# A nanobody against a bacterial HEPN domain protein

The target was a bacterial HEPN domain-containing protein, possibly just one domain of it.

Target sequence: MKEDDIRILIQYRMEQADTALADAKFLIDGQRSPQSIVNRSYYAMFYAALALLQCQTKTPSKHTGVISLFDTEFVLKGVFPKELSKNFHKAFELRQKSDYRVMKKISAEQALDTWRKAREFVVALKNHVPP

The site combined several helices, a loop and the target's C-terminal tail. The binder was a 121-residue nanobody, numbered here sequentially along its chain rather than by an antibody scheme.

Starting nanobody: QVQLQESGGGLVQAGGSLRLSCTYSGQTSSIAAFGWFRQAPGKERETVATISAVFGWTQYADAVKGRFTISRDNAKDTVYLEMNSLKPEDTAVYYCASINYYSNPGQYDNWGQGTQVTVSS

The two are predicted to dock like this:
């Protein structure tokens, strides 16, 4: 019963990741704001990472907690290559720094690259929790 | 490349039990999950059970829930399928397979040669 509830939550988080990727793709196709594309792409990664942490019954309350635990529980332990961590951190930074405006304008090319890397990230994480 | 070898198949009476083993070797660091699949004559290959390589989460086809158990012994580089309450409908060639984290979802990359399970009525 409690294990079944955890499995439902994990599937829900992966569905959130898929939805975020689809939303980002829709925004790309409509030539919408690079910031919005990066935002949705980042959340796709975030939800996928959160799903895996919830497999270990970890429920971090902050974005940096999710990113840090992804690194320490998976990347440092050799589950995923360092490139996935790099891509996750870059997406987080691009999302955060867009709020300051002064330093960062996100190009359409950066947004597309972020989406492609988010898709790769979500696929990798989903393959560890097959349906 | 990953090598997978199944063993433990055979003939068993309905209601009986059997345990299949799948030994894996080679370049295994990228494996995300293992699965047991089966194919009866004239039918499509179907998923029986899967297990996450890191998390140990398992999934089962509806037809085998409560009767079959997938497990993994990392020390022996082996994945098991314990099959209980066997039915003639379980007769098939059983395959062990693995999927890498970077593969398309659901597309298992490496396959064993299969082991026959025959359940007599």
């Amino acid at each position: 019963m409690k294990e079944d509830d955890i499995r439902i939550l994990i599937q829900y988080r992966m569905e959130q990741a898929d939805t975020a990727l689809a939303d980002a793709k829709f925004l790309i196709d409509g030539q919408r704001s690079p910031q919005s594309i990066v935002n949705r792409s980042y959340y796709a990664m975030f939800y996928a990472a959160l799903a895996l942490l919830q497999c270990q019954t970890k429920t971090p309350s902050k974005h940096t907690g999710v990113i840090s635990l992804f690194d320490t529980e998976f990347v440092l332990k050799g589950v995923f290559p360092k490139e996935l961590s790099k891509n996750f951190h870059k997406a987080f930074e691009l999302r955060q720094k867009s709020d300051y405006r002064v330093m960062k304008k996100i190009s359409a090319e950066q947004a597309l690259d972020t989406w492609r890397k988010a898709r790769e990230f979500v696929v990798a994480l989903k393959n560890h929790v097959p349906p | 490349q990953v090598q997978l070898q199944e063993s433990g198949g055979g003939l068993v009476q309905a209601g009986g039990s059997l345990r299949l083993s799948c030994t894996y070797s080679g370049q295994t660091s990228s494996i995300a999950a293992f699965g047991w699949f089966r194919q009866a004559p004239g039918k499509e290959r179907e998923t029986v059970a899967t297990i996450s390589a890191v998390f140990g989460w398992t999934q089962y086809a509806d037809a085998v829930k409560g009767r079959f158990t997938i497990s993994r012994d990392n020390a022996k580089d082996t994945v098991y399928l314990e099959m209980n309450s066997l039915k003639p409908e379980d007769t098939a060639v059983y395959y062990c397979a693995s999927i890498n984290y970077y593969s398309n979802p659901g597309q298992y990359d490496n396959w064993g040669q299969g082991t026959q399970v025959t359940v007599s009525s």

Every structure and binding outcome here was a prediction from a modeled interface, not a measurement.

At the start, the binder's CDR2 loop laid Phe55 and Trp57 against the target's helices, while CDR1 and CDR3 gathered around target Asn127. Each round added mutations to the running best, initially the starting design, and only improvements were carried forward.

## Around the target's Asn127 and His128

Round 1 tried A32Q/T58D. Binder Ala32 had rested against target Asn127 and His128, and the backbone of binder Thr58 had hydrogen-bonded to target Arg7. With these mutations, the binder was predicted to bind far less strongly. No reliable pose emerged. Glutamine may have crowded a space suited to a methyl group, but neither mutation was tested alone.

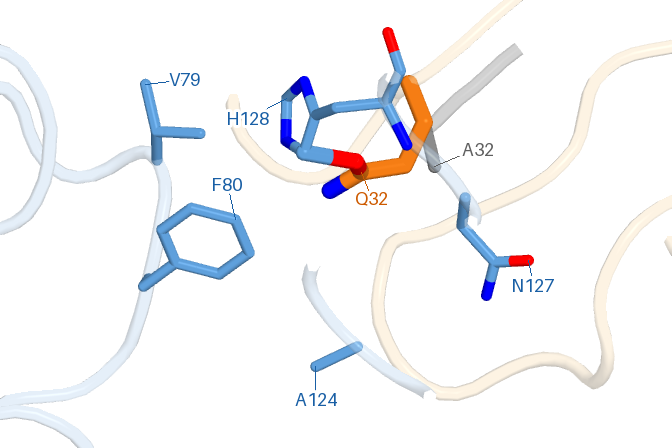
A32Q with target Val79, Phe80, Ala124, Asn127 and His128, the old side chain in gray, the new in orange and the target in blue. Dashes in these pictures mark polar contacts in a single prediction; some don't hold up in repeat predictions, and the text doesn't count them.

Round 2 made S52G, at a binder serine that had hydrogen-bonded to the backbone of target His128. When this was modeled, the complex was greatly destabilized, and the nanobody's placement became uncertain. Glycine has no hydroxyl and loosens a loop, so the starting design may have relied on that bond to position CDR2.

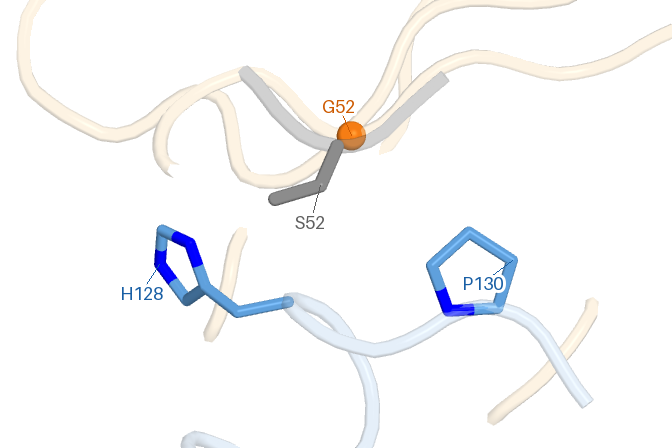
S52G beside target His128 and Pro130.

Round 3 introduced I99G, where binder Ile99 had leaned on target Asn127. For this variant, predicted affinity fell far below the running best. No dependable complex was found. Removing the side chain probably took away support for both the contact and the shape of CDR3.

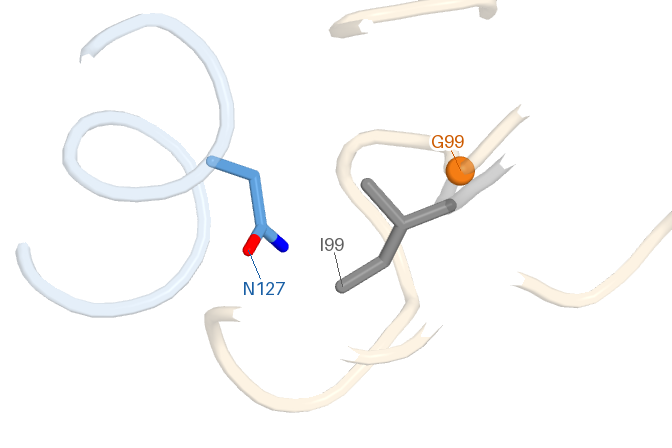
I99G beside target Asn127.

## The target's tail and the rim of the interface

Round 4 tested T50F. Binder Thr50 had only grazed target Pro130 and Pro131. So mutated, the binder was expected to bind less strongly. The new ring lay against target Val129 and both prolines, and binder Trp57 and Gln59 reached Pro130. However, binder Ala33 lost target Pro130, and Gln59 lost target Pro131. The added bulk apparently rearranged its neighbors at a net cost.

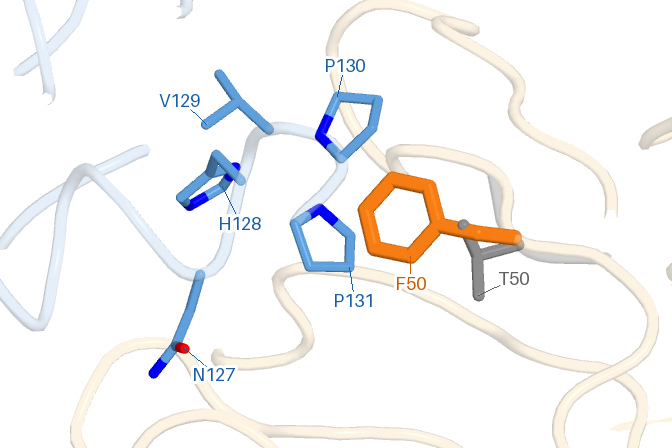
T50F with target Asn127, His128, Val129, Pro130 and Pro131.

Round 5 made S30N in CDR1, where the serine had no lasting contact with the target. In the model, the stability of the complex was essentially unaffected. Asparagine found no steady partner either, which probably explained why one small polar residue served as well as the other. The mutation was not kept.

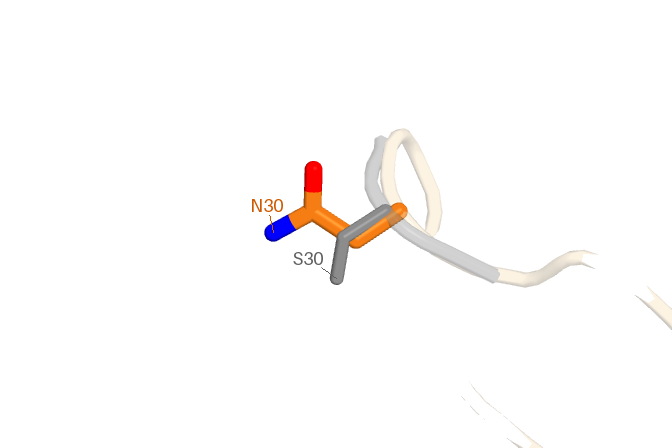
S30N, with no target residue near enough to draw.

Round 6 tried Y102S, at a binder tyrosine that had merely brushed target Asn127. Computed affinity dropped steeply relative to the running best, and no trustworthy pose remained. So faint a contact did not explain the loss, although the ring may have braced CDR3 itself.

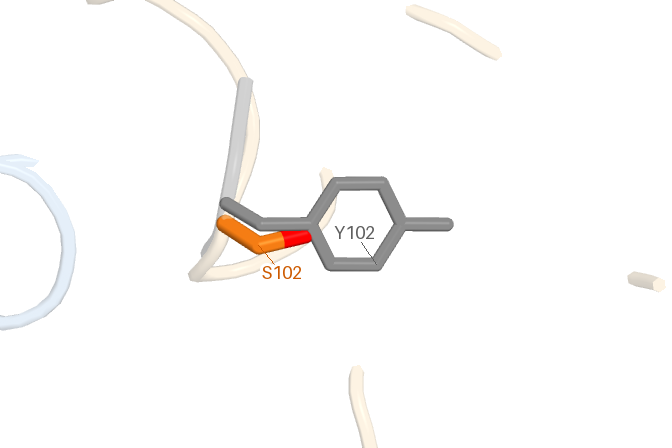
Y102S, with no target residue within drawing range.

## CDR2 and its neighboring loops

Round 7 combined S52G/N104P/Q107E. In the binder, Ser52 had bonded to the backbone of target His128, Asn104 had skimmed target Asn127, and Gln107 had no regular partner. Carrying all three mutations, the binder was predicted to bind much less strongly. Its position could not be assigned with confidence. S52G alone had done similar damage, so the effects of the other two remained unknown.

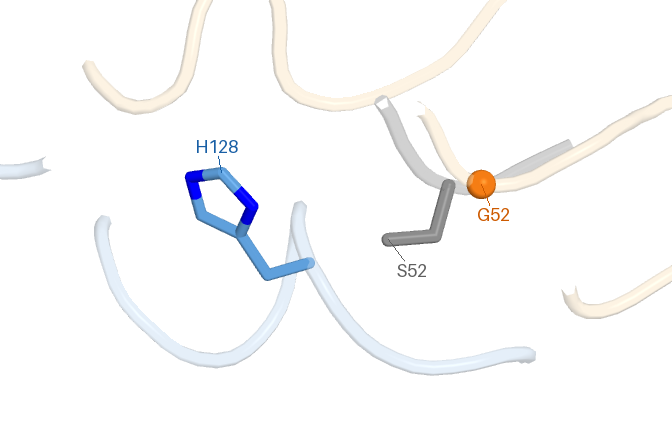
S52G beside target His128.

Round 8 paired T50Y/V54M. Binder Thr50 had lain at the edge of target Pro130 and Pro131, and binder Val54 against target Val79 and His128. When the pair was modeled, the complex was destabilized. Tyr50 hydrogen-bonded to the backbone of target Asn127 and Val129 and packed along the tail, while Met54 kept only Val79. As in round 4, binder Trp57 and Gln59 gained target Pro130 and binder Ala33 lost it. The repetition suggested that a large ring at position 50 disturbed the fit, even when it added hydrogen bonds.

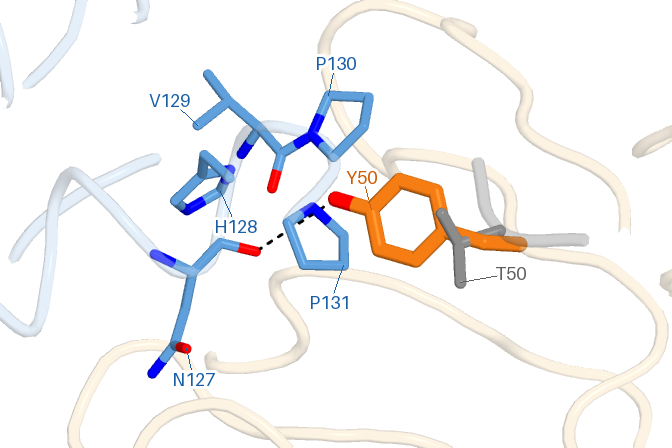
T50Y with target Asn127, His128, Val129, Pro130 and Pro131.

Round 9 tested S29K/I31L/I99Y. Binder Ser29 had no stable contact, Ile31 had just reached target His128, and Ile99 had pressed on target Asn127. This variant's predicted affinity fell sharply against the running best. With no credible pose, the cause stayed open: tyrosine might have fitted poorly at position 99, or the other mutations might have reshaped CDR1.

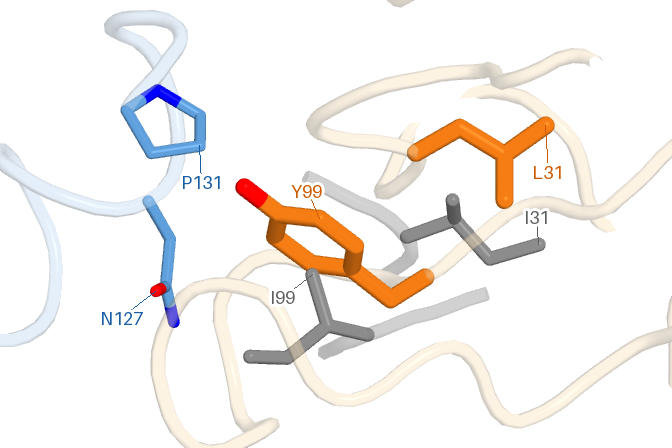
I99Y and I31L with target Asn127 and Pro131.

Round 10 made F55I/N100S/S103D. Binder Phe55 had nestled among target Leu52, Cys55, Gln56, Phe74 and His128, while binder Asn100 and Ser103 had hydrogen-bonded through their backbones to target Asn127. With these mutations, the binder was expected to bind far more weakly. Modeling gave no firm pose. A shorter, branched isoleucine plausibly could not cover that largely nonpolar patch as the ring had, though the CDR3 mutations could also have been responsible.

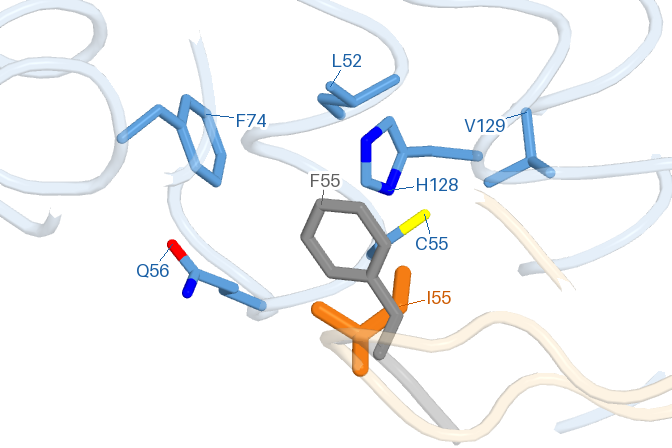
F55I, laid onto the earlier design's pose, with target Leu52, Cys55, Gln56, Phe74, His128 and Val129.

## CDR1 and the target surface facing it

Round 11 tried S30Y/A33V. Binder Ser30 had lacked a steady partner, and binder Ala33 had sat against target Pro130. Once these were modeled, the complex was stabilized, and the variant became the running best.

Tyr30 lay on target Pro81, while Val33 only brushed target Asn127. Binder Ser29 gained a hydrogen bond to the backbone of target Gly78, and binder Gln59 exchanged its packing on target Pro131 for a bond to that residue's backbone. Binder Val54 and Phe55 lost their packing against target His128. Aromatic rings sit well on proline, and tyrosine may have spanned a gap that serine and asparagine could not, but its share was never separated from that of A33V.

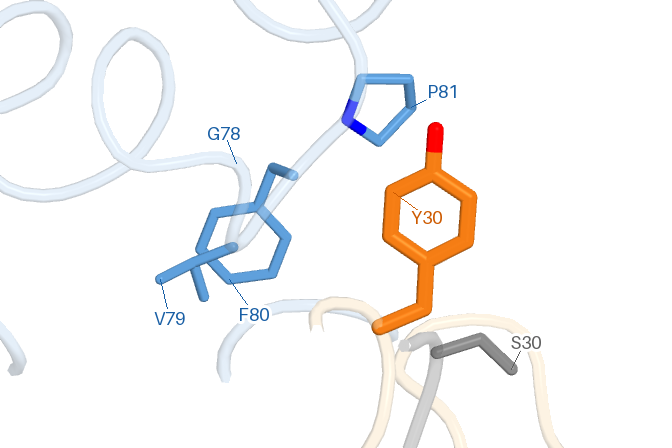
S30Y with target Gly78, Val79, Phe80 and Pro81.

## CDR3 and CDR2 at the target's C-terminal helix

Round 12 added I99R/N100R/Q107E to the new running best. Binder Ile99 had packed against target Asn127, the backbone of binder Asn100 had bonded to it, and Gln107 had no consistent contact. Predicted affinity for the target fell a long way. Arg99 hydrogen-bonded to Asn127, but Arg100 hardly reached it and Glu107 found no partner. Binder Ser29 lost its bond to target Gly78, and binder Pro105 left target Val123. New packing by binder Tyr30, Phe55 and Trp57 did not compensate. Adjacent long, positive side chains may have distorted CDR3.

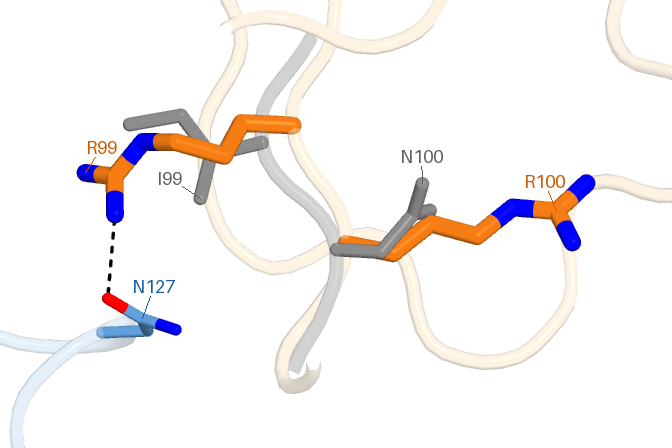
I99R and N100R beside target Asn127.

Round 13 isolated I99R, replacing the isoleucine that had rested on target Asn127. With this mutation alone, the binder was predicted to bind less strongly. Arg99 bonded to the backbone of Asn127, and binder Trp57 and Gln59 gained target Pro130. Yet Gln59 lost its bond to target Pro131, and binder Pro105 again left target Val123. In this setting, the new polar contact seemed not to repay what it displaced. The milder loss suggested that N100R, Q107E or both had added to the damage in round 12.

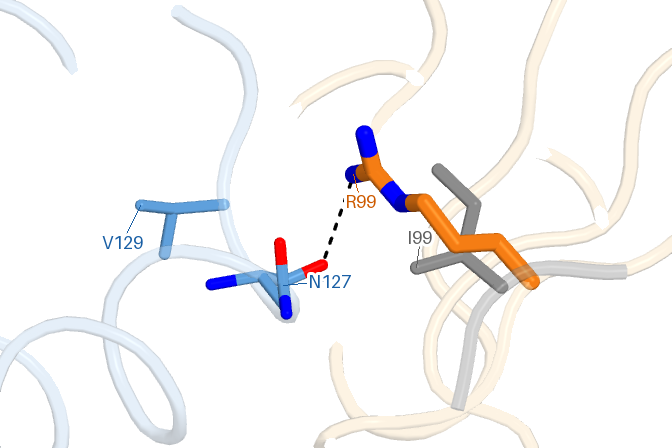
I99R with target Asn127 and Val129.

Round 14 combined S52G/A53V/I99R. By then binder Ser52 only grazed target His128, Ala53 had no steady contact, and Ile99 still lay against target Asn127. When the three were modeled together, the complex was stabilized, and all were carried forward.

Arg99 hydrogen-bonded to Asn127, while neither Gly52 nor Val53 held a target contact. Binder Val54 and Phe55 regained target His128, and binder Trp57 left target Ile6 and Arg7 and bonded to the His128 backbone. Ser52 had already lost its original bond, so glycine may now have cost little and, with Val53, let CDR2 settle differently. No single mutation could be credited: two of them had been harmful alone in earlier designs.

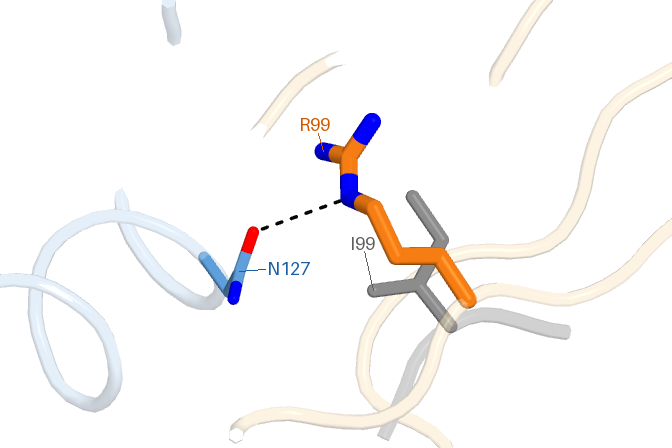
I99R beside target Asn127.

Round 15 made S103V, at a binder serine whose backbone had hydrogen-bonded to target Asn127. Relative to the running best, predicted affinity rose, and the mutation was kept. Val103 preserved the bond, which needed no hydroxyl, and binder Tyr30 spread onto target Val79 and Phe80. The local contacts did not explain the gain, though branched valine may have steadied CDR3.

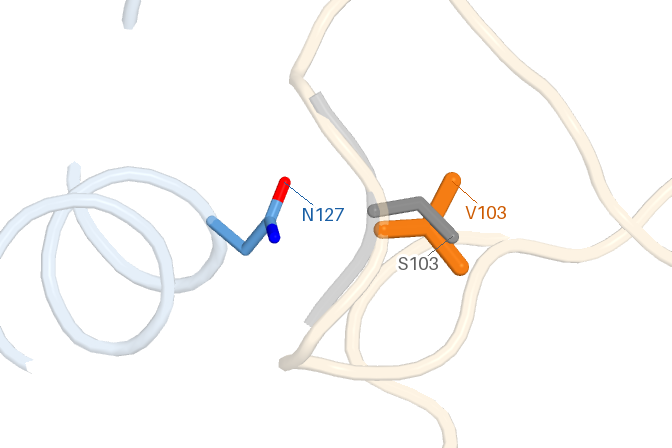
S103V beside target Asn127.

## The whole interface

The overall best design carried S30Y/A33V/S52G/A53V/I99R/S103V and was predicted to bind far more strongly than the start.

Final nanobody: QVQLQESGGGLVQAGGSLRLSCTYSGQTSYIAVFGWFRQAPGKERETVATIGVVFGWTQYADAVKGRFTISRDNAKDTVYLEMNSLKPEDTAVYYCASRNYYVNPGQYDNWGQGTQVTVSS

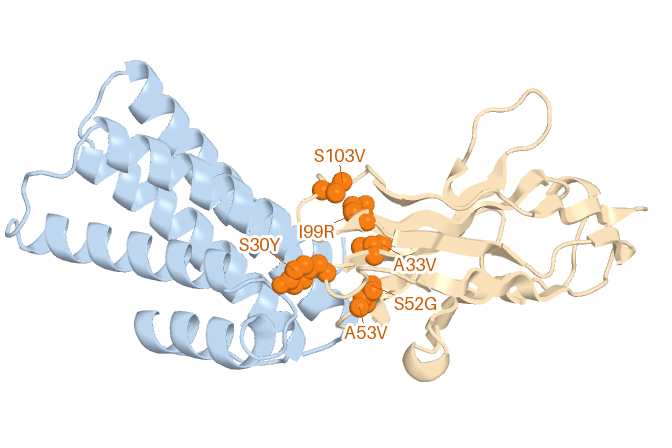
The final complex, with the target pale blue, the binder pale orange and side chains that differ from the start as orange spheres.

The predictions favored hydrogen bonds at target Asn127 and His128, surrounded by nonpolar packing. Binder Arg99 and the backbones of Tyr101 and Val103 bonded to Asn127, while Trp57 bonded to the His128 backbone and covered the target's tail. Binder Tyr30, Val54 and Tyr101 shared the target loop from Val79 to Pro81, and the ring of Phe55 covered the patch around target Leu52 and Phe74.

The favored binder thus had aromatic side chains at 30, 55, 57 and 101, kept small ones at 32 and 50, retained Tyr102, and placed valine at 103. Gly52 and Arg99 were favored only in combination with Val53, after CDR1 had changed. The predictions argued against large rings at 50, against stripping the bulk from 99 or 102, and against removing Ser52 while it still bonded to the target. Less certainly, because those mutations came in groups, they also disfavored enlarging Ala32 or replacing Phe55 or Asn100.